Side-chain swaps in a minibinder against a bacterial L,D-transpeptidase domain

A loop leucine, approached by both helices of a 65-residue minibinder, distinguished the site on the target, a bacterial L,D-TPase catalytic domain-containing protein. All structures and binding effects were predicted by a model, and experiments might show otherwise.

Target sequence: MDIHVAKARDGQHYLTWNGASVRCAVGRTGIRLDKREGDGGTPVGAFTLRRVLYRADRLAPPMTGLPVSAISRDDGWCDDPAHPDYNRPVKLPFAASREELWLDRLVYDIIVILGHNDDPPVPGMGSAVFFHLSDADYGPTAGCVAVQLADMLTLLSAAKPGDRMVIAPSPEALAVCDPAGGNGPECLL

Starting binder: SIEEEIEIALDTAYENYELFLDFVEKGDEKKAKKAFKKFKKYARKMFKLRKKEAKQEAKKKKKKN

Backbone model:
């Protein structure tokens, strides 16, 4: 199935699948066509739901058809565009710039890895764009898409390998787009 | 420069995206589809140029030695 993300006319962002619609948070600079590393934006495109990471110390494994694995304290994600491991998982300590996936905050209690800029990563076109949990108030992200825990669990229970998140600048664009099969920003176009 | 080509392609894509939204609001389906097709064309051009830019930056790093 394709899961759609767009900014609605009410100024909020929504994630829609199988007729269901829930509010989501996106990057602080909105949905961007020309996604760049560090721009705070959520990329336009069709991105495969790759796999699910979760805090096994906080949650039972989510029920899902996607591959699932627990987050370890030493799990990181490289966001240095000059490093050969750019936009890939790494182990800490790590000598280049990276995110840490084990947080005190709850927003990374579930992380769905998206197929954004990963086959292969192109330096500077963005990294660490995940689908994870939002704050209670749907505070903006640095580029990720985020929903409340209950909505995430419901969506994951229906998710299967090959399912995609389709991120478009508006519902009008979603209505006329004919996304090609596959993965990447060009697939929406 | 390639940065200038990227900026032109991106500006052209956004211009056609704004036309698309305007024609949708006016109910002009034919012009809306035409504008959206141009938006897609220039968005694809921008992506191709970004990939070319990344390759050129890799070559510059090799020559720095």
């Amino acid at each position: 199935m394709d899961i759609h993300v767009a900014k609605a006319r009410d100024g909020q962002h929504y994630l829609t699948w199988n007729g269901a619609s829930v509010r989501c948070a996106v990057g602080r600079t909105g949905i961007r066509l020309d996604k760049r590393e560090g721009d705070g934006g959520t990329p336009v495109g069709a991105f495969t739901l790759r796999r699910v990471l979760y805090r096994a110390d906080r949650l039972a494994p989510p029920m899902t058809g996607l591959p699932v694995s627990a987050i370890s304290r030493d799990d990181g994600w490289c966001d240095d565009p000059a490093h050969p491991d750019y936009n890939r998982p790494v182990k800490l300590p790590f000598a280049a710039s990276r995110e840490e996936l084990w947080l005190d905050r709850l927003v990374y209690d579930i992380i769905v890895i998206l197929g954004h800029n990963d086959d292969p990563p192109v330096p500077g076109m963005g990294s660490a764009v995940f689908f994870h949990l939002s704050d209670a108030d749907y505070g903006p992200t640095a580029g990720c898409v985020a929903v409340q825990l209950a909505d995430m669990l419901t969506l994951l229970s229906a998710a299967k390998p090959g399912d995609r998140m389709v991120i478009a600048p508006s519902p009008e664009a979603l209505a006329v787009c004919d996304p090609a099969g596959g993965n990447g920003p060009e697939c929406l176009l | 420069s390639i940065e200038e080509e990227i900026e032109i392609a991106l500006d052209t894509a956004y211009e056609n995206y704004e036309l698309f939204l305007d024609f949708v609001e006016k109910g002009d389906e034919k012009k809306a589809k035409k504008a959206f097709k141009k938006f897609k064309k220039y968005a694809r051009k921008m992506f191709k140029l970004r990939k070319k830019e990344a390759k050129q930056e890799a070559k510059k790093k090799k020559k720095k030695n």

That leucine, target L33, lay against binder L10 and Y14 of the first helix and F39, A43, M46 and F47 of the second. Binder F20 and F36 covered a target helix around A173 and V176, while binder R50 and K51 formed salt bridges with target D34 and E186, respectively. Each mutant was made from, and compared with, the best binder so far, the incumbent.

The swaps R44K, M46Y and R50K brought a large predicted loss. In the incumbent, R44 hydrogen-bonded to the backbone of target L189, M46 rested on target L33 and D34, and R50 paired with that aspartate. The mutant could not be placed reliably, so the cause was unresolved.

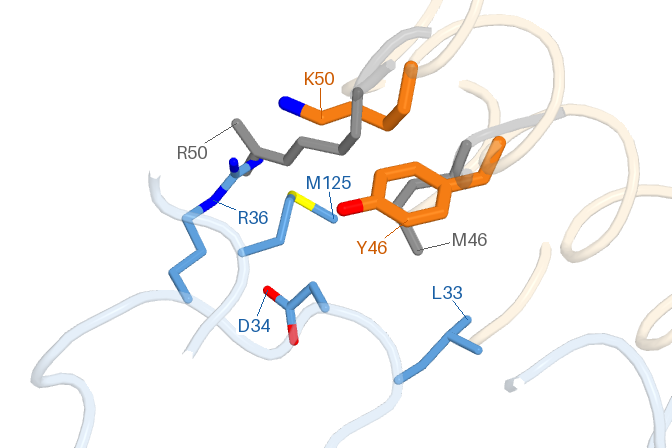
R50K and M46Y near target L33, D34, R36 and M125, with old side chains gray, new ones orange and target residues blue. Here and below, any dashes link polar atoms that lie close in one sampled model; the text counts only contacts that most of the models share.

With A13K, L21W and F36I, predicted affinity fell steeply. Binder A13 and L21 had only grazed the target, whereas F36 covered target A173, V176 and C177. No dependable binding geometry emerged, leaving crowding and loss of the aromatic ring as conjectures.

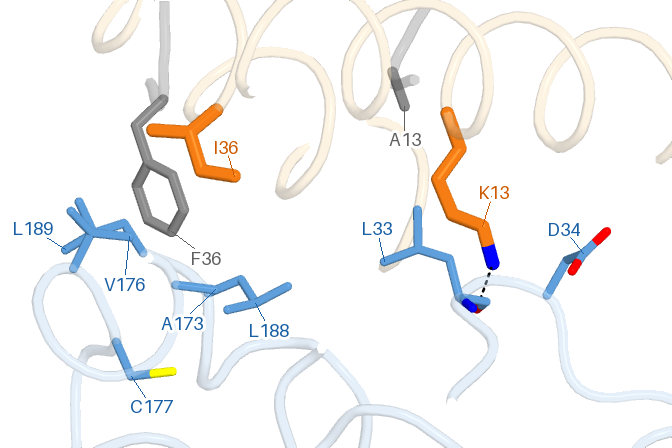
F36I and A13K with target L33, A173, V176 and C177.

A mutant combining F36Y, A43N and E53D ranked far lower. Its placement was uncertain, but the swaps at binder positions 36 and 43 put polar groups where nonpolar ones had met target V176 and L33, possibly making burial costly.

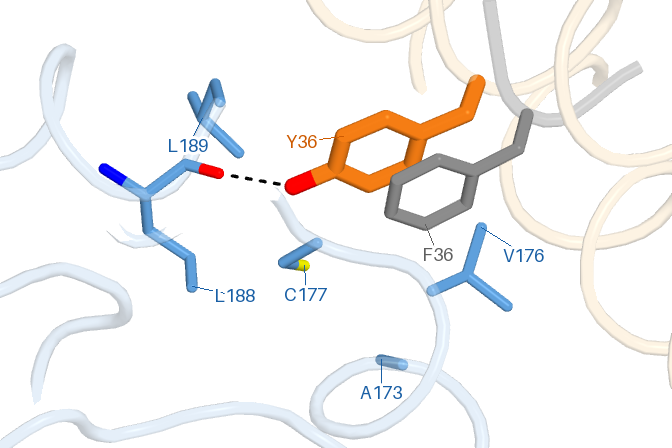
F36Y beside target A173, V176 and C177.

The single swap Y17H increased predicted affinity and gave a new incumbent. Like tyrosine, this first-helix histidine lay against target P169 and hydrogen-bonded to S170. Binder Y14 also gained a hydrogen bond to the backbone of target L33, suggesting that the smaller ring let the helix settle better.

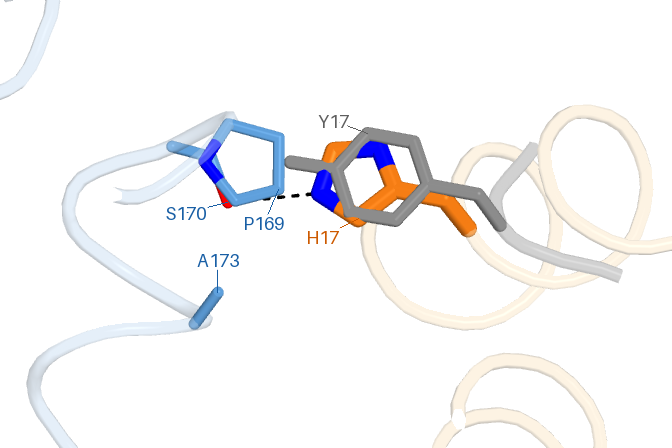
Y17H beside target P169, S170 and A173.

Together, K40R, K51I and K55L left predicted affinity about level and were not kept. Binder R40 added a hydrogen bond to the backbone of target L189, position 51 traded its salt bridge with target E186 for nonpolar contact with M125, and position 55 remained unengaged. Gains and losses may have cancelled.

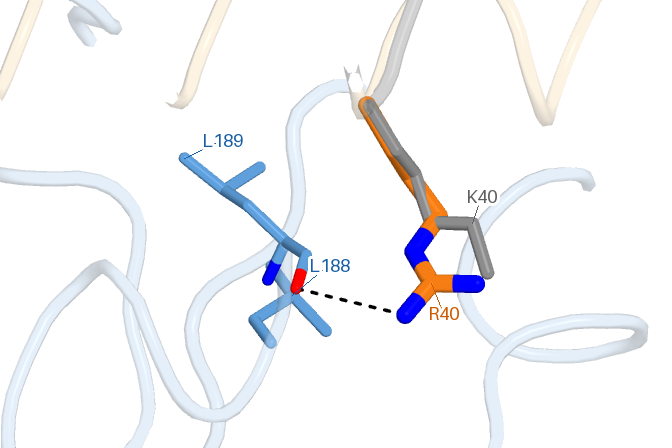
K40R near target L188 and L189.

I6H, H17L and F47K were computed to be highly unfavorable. Binder L17 could not hydrogen-bond to target S170, and K47 lost the phenylalanine's contacts with target L33, P185, E186 and L189, plausibly because a charged chain suited that largely nonpolar surface poorly. New links from binder H6 and E53 to target R36 did not compensate.

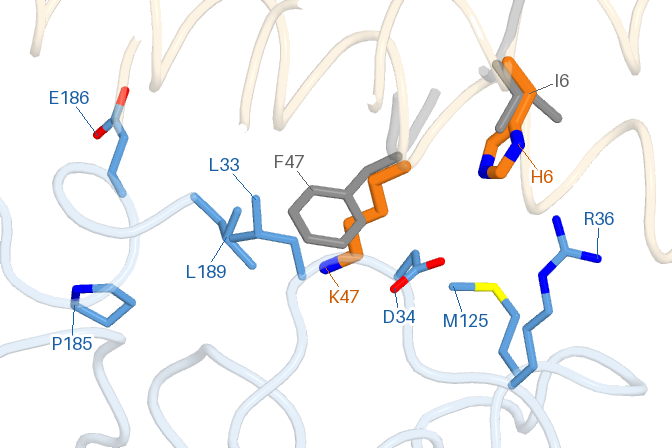
F47K and I6H with target L33, R36, P185, E186 and L189.

M46Q, K51I and K63L produced a predicted gain and were carried forward. The amide of binder Q46 hydrogen-bonded to the backbone of target L33, replacing methionine's packing, while I51 met target M125 and L63 made no lasting contact. Binder R50 exchanged its salt bridge with target D34 for hydrogen bonds to the backbone of L33 and K35. Better pairing with this loop may have helped, although no swap was isolated.

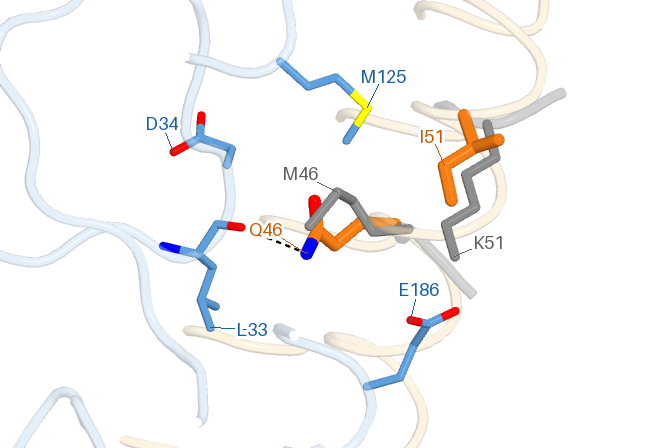
M46Q and K51I with target L33, D34, M125 and E186.

Predicted affinity decreased with K26E, K40R and A54N. Binder E26 stayed off the target, R40 replaced packing against target L189 with a backbone hydrogen bond, and N54 only brushed the target loop around P123. Binder I51 lost target M125, which perhaps outweighed a new salt bridge from binder E25 to target R9.

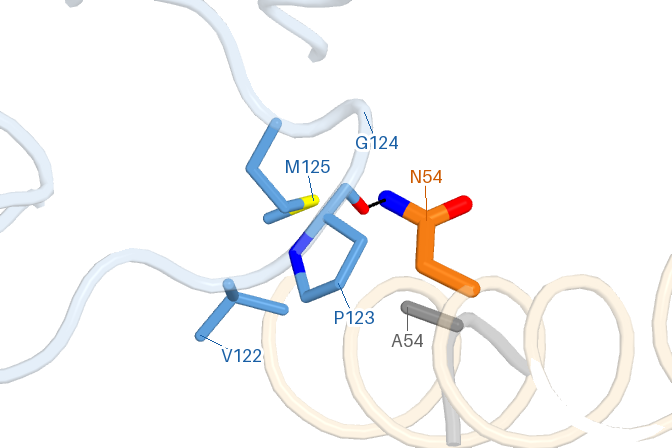
A54N near target V122, P123 and M125.

The mutant bearing A13L, L21Y and R50M ranked far below the incumbent. Methionine could not reproduce the hydrogen bonds from binder R50 to the backbone of target L33 and K35. Without a trustworthy model of the complex, however, the bulkier first-helix residues were also suspect.

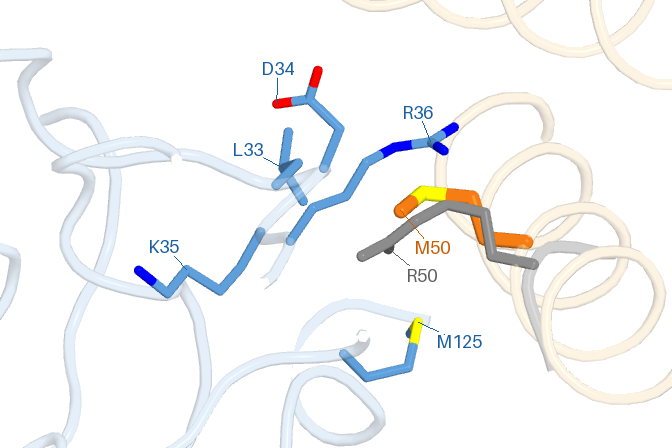
R50M with target L33, D34, K35 and M125.

F20M, F47M and E53K lowered predicted affinity. Binder M20 no longer reached target V176, and M47 kept target M125 but lost P185 and E186, suggesting that flexible chains covered these surfaces less well than rings. The charge reversal at binder position 53 also removed a salt bridge with target R36.

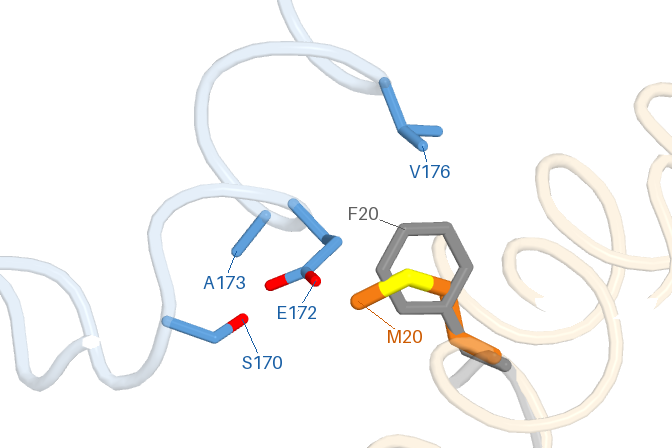
F20M beside target E172, A173 and V176.

For F39V, F47M and R50M, the predicted loss was large. The swaps removed the ring that touched target L33, P169 and L189, the ring beside target M125, and the arginine that bonded to the loop backbone. The new arrangement was too uncertain to interpret.

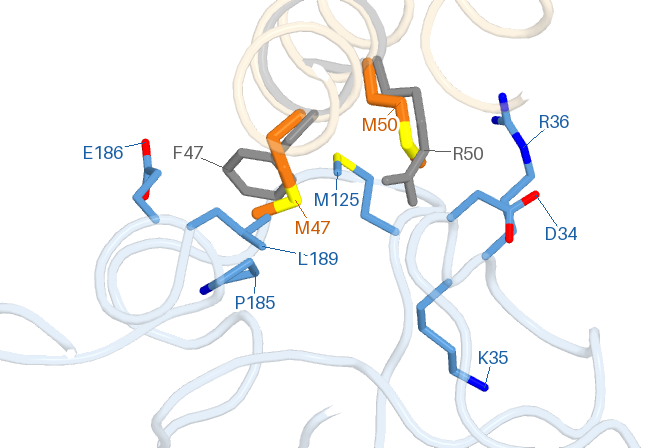
F47M and R50M, overlaid on the earlier design's pose, near target D34, K35, M125 and E186.

Y14F, F39M and R50K caused predicted affinity to fall sharply. Binder F14 still touched target L33 but lacked the hydroxyl for bonding to its backbone, and M39 made no stable contact. Binder K50 lost arginine's backbone hydrogen bonds while remaining near the like-charged target R36, so positive charge alone appeared insufficient there.

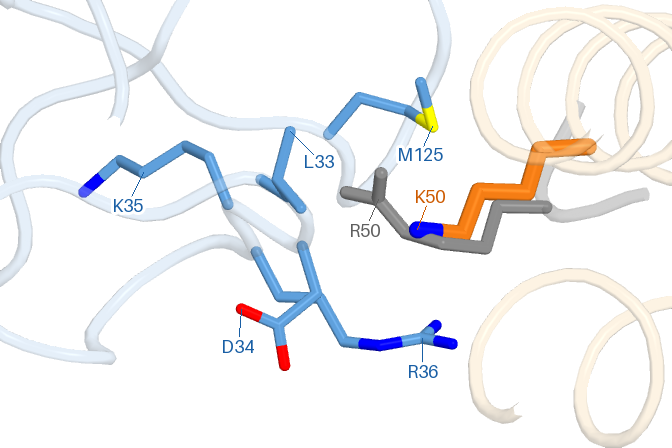
R50K with target L33, K35, R36 and M125.

The combination of F20V, V24Y and F39Y ranked much lower. The short binder V20 scarcely reached the target helix, and Y39 retained target L33 but lost P169 and L189. Binder Y24 spread over target E172, A175 and V176, evidently without making up the difference.

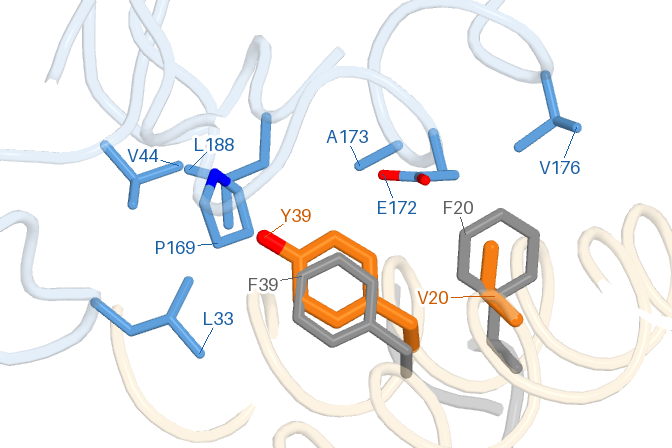
F39Y and F20V with target L33, P169, E172 and V176.

The reversion H17Y brought a large predicted loss. Binder Y17 kept its contacts with target P169 and S170 and even added a hydrogen bond to the latter's backbone. However, binder F36 lost target C177 and binder F39 lost target P169, suggesting that the larger ring disturbed neighboring packing.

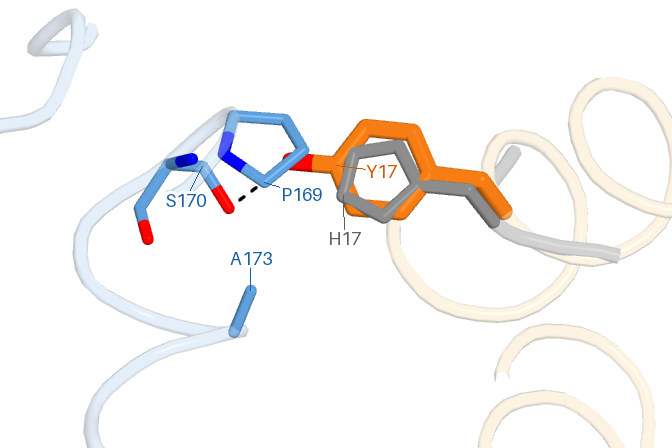
H17Y beside target P169, S170 and A173.

Y14L, R44K and F47Q were computed to be unfavorable. Binder L14 and K44 lost the hydrogen bonds to the backbone of target L33 and L189, respectively. The polar Q47 merely skimmed target L189, whereas phenylalanine had covered target M125, P185 and E186.

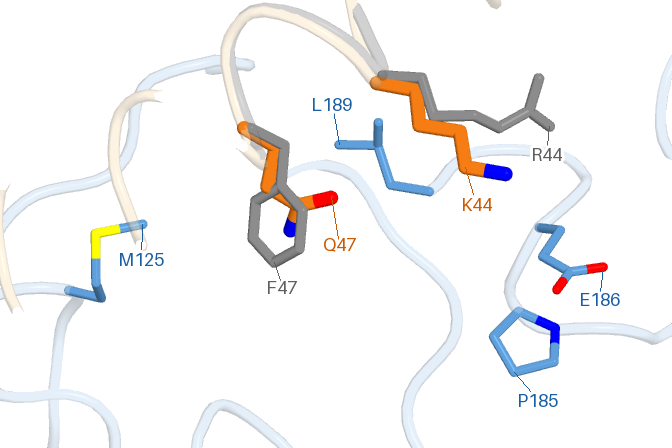
F47Q and R44K with target M125, P185, E186 and L189.

With L10F, F36K and K40I, predicted affinity decreased greatly. Binder F10 and I40 kept their predecessors' partners, but K36 withdrew from target A173, V176 and C177, as might be expected of a charge facing a nonpolar patch. Binder Y14 also lost hold of target L33.

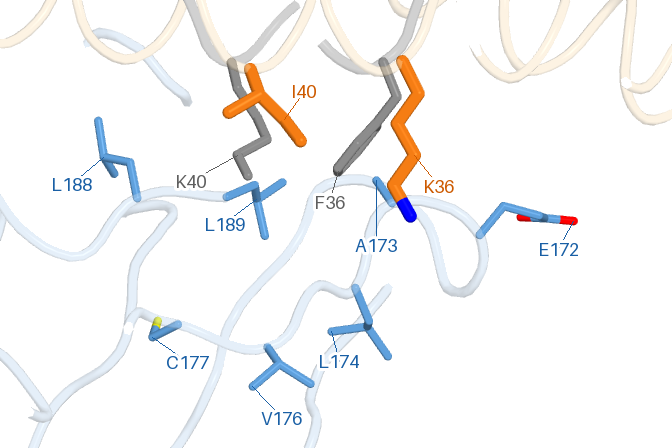
F36K and K40I with target A173, V176, C177 and L189.

Predicted affinity rose with E53H, A54N and K55L, and this mutant became the incumbent. Binder H53 gave up the salt bridge with target R36, but N54 hydrogen-bonded to the backbone of target P123, L55 lay against target V122, and binder A58 reached target P123. A54N and K55L had each appeared in mutants that brought no gain, so any benefit probably depended on the accompanying residues.

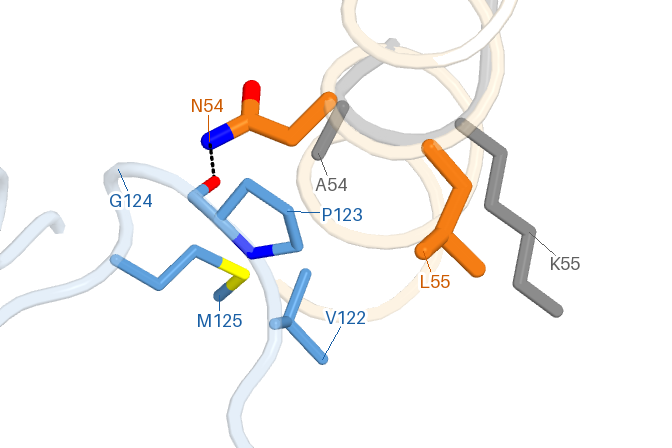
A54N and K55L beside target V122, P123 and M125.

F20L alone ranked about equally and was not adopted. Binder L20 kept target A173 but lost E172 and V176, while binder V24 picked up target E172, perhaps offsetting the smaller side chain.

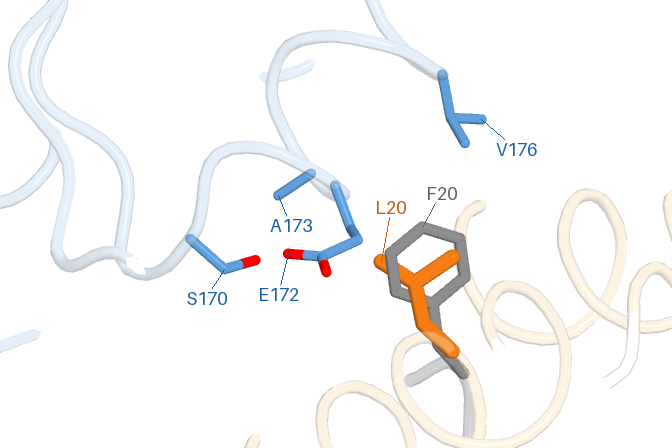
F20L beside target E172, A173 and V176.

The best design carried Y17H, M46Q, K51I, E53H, A54N, K55L and K63L. It ranked far higher than the start, and its interface was predicted with confidence.

Final binder: SIEEEIEIALDTAYENHELFLDFVEKGDEKKAKKAFKKFKKYARKQFKLRIKHNLQEAKKKKLKN

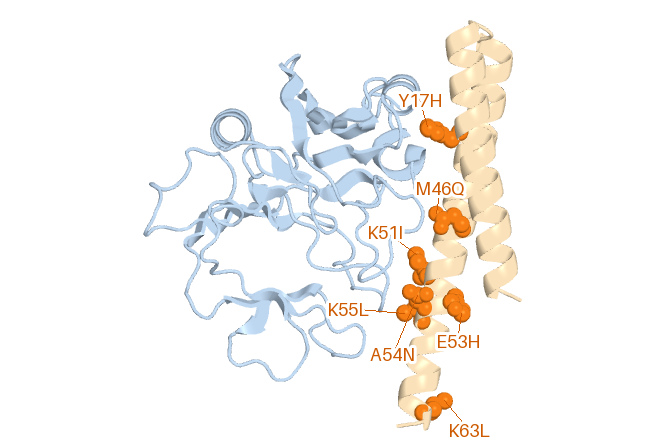
The final complex, with the target pale blue, the binder pale orange and side chains that differ from the start as orange spheres.

Overall, the predictions favored surrounding target L33 with nonpolar surface from binder L10, Y14, F39 and A43, while Y14, Q46 and R50 hydrogen-bonded to that loop's backbone. Beside target P169 and S170, histidine was preferred to tyrosine at binder position 17, the only gain isolated by single swaps. The target helix suited hydrophobic residues, namely phenylalanine at binder position 36 and phenylalanine or leucine at 20. Along target V122 to M125, the favored arrangement combined nonpolar binder F47, I51 and L55 with the amide of N54, while binder R44 bonded to backbone near the target's C terminus.

The predictions disfavored mutants that replaced binder R50, removed the Y14 hydroxyl, or put smaller or more polar residues in place of F36, F39 or F47, although these swaps always came with others. Salt bridges appeared more expendable, since higher-ranking designs gave them up while gaining backbone hydrogen bonds and nonpolar packing.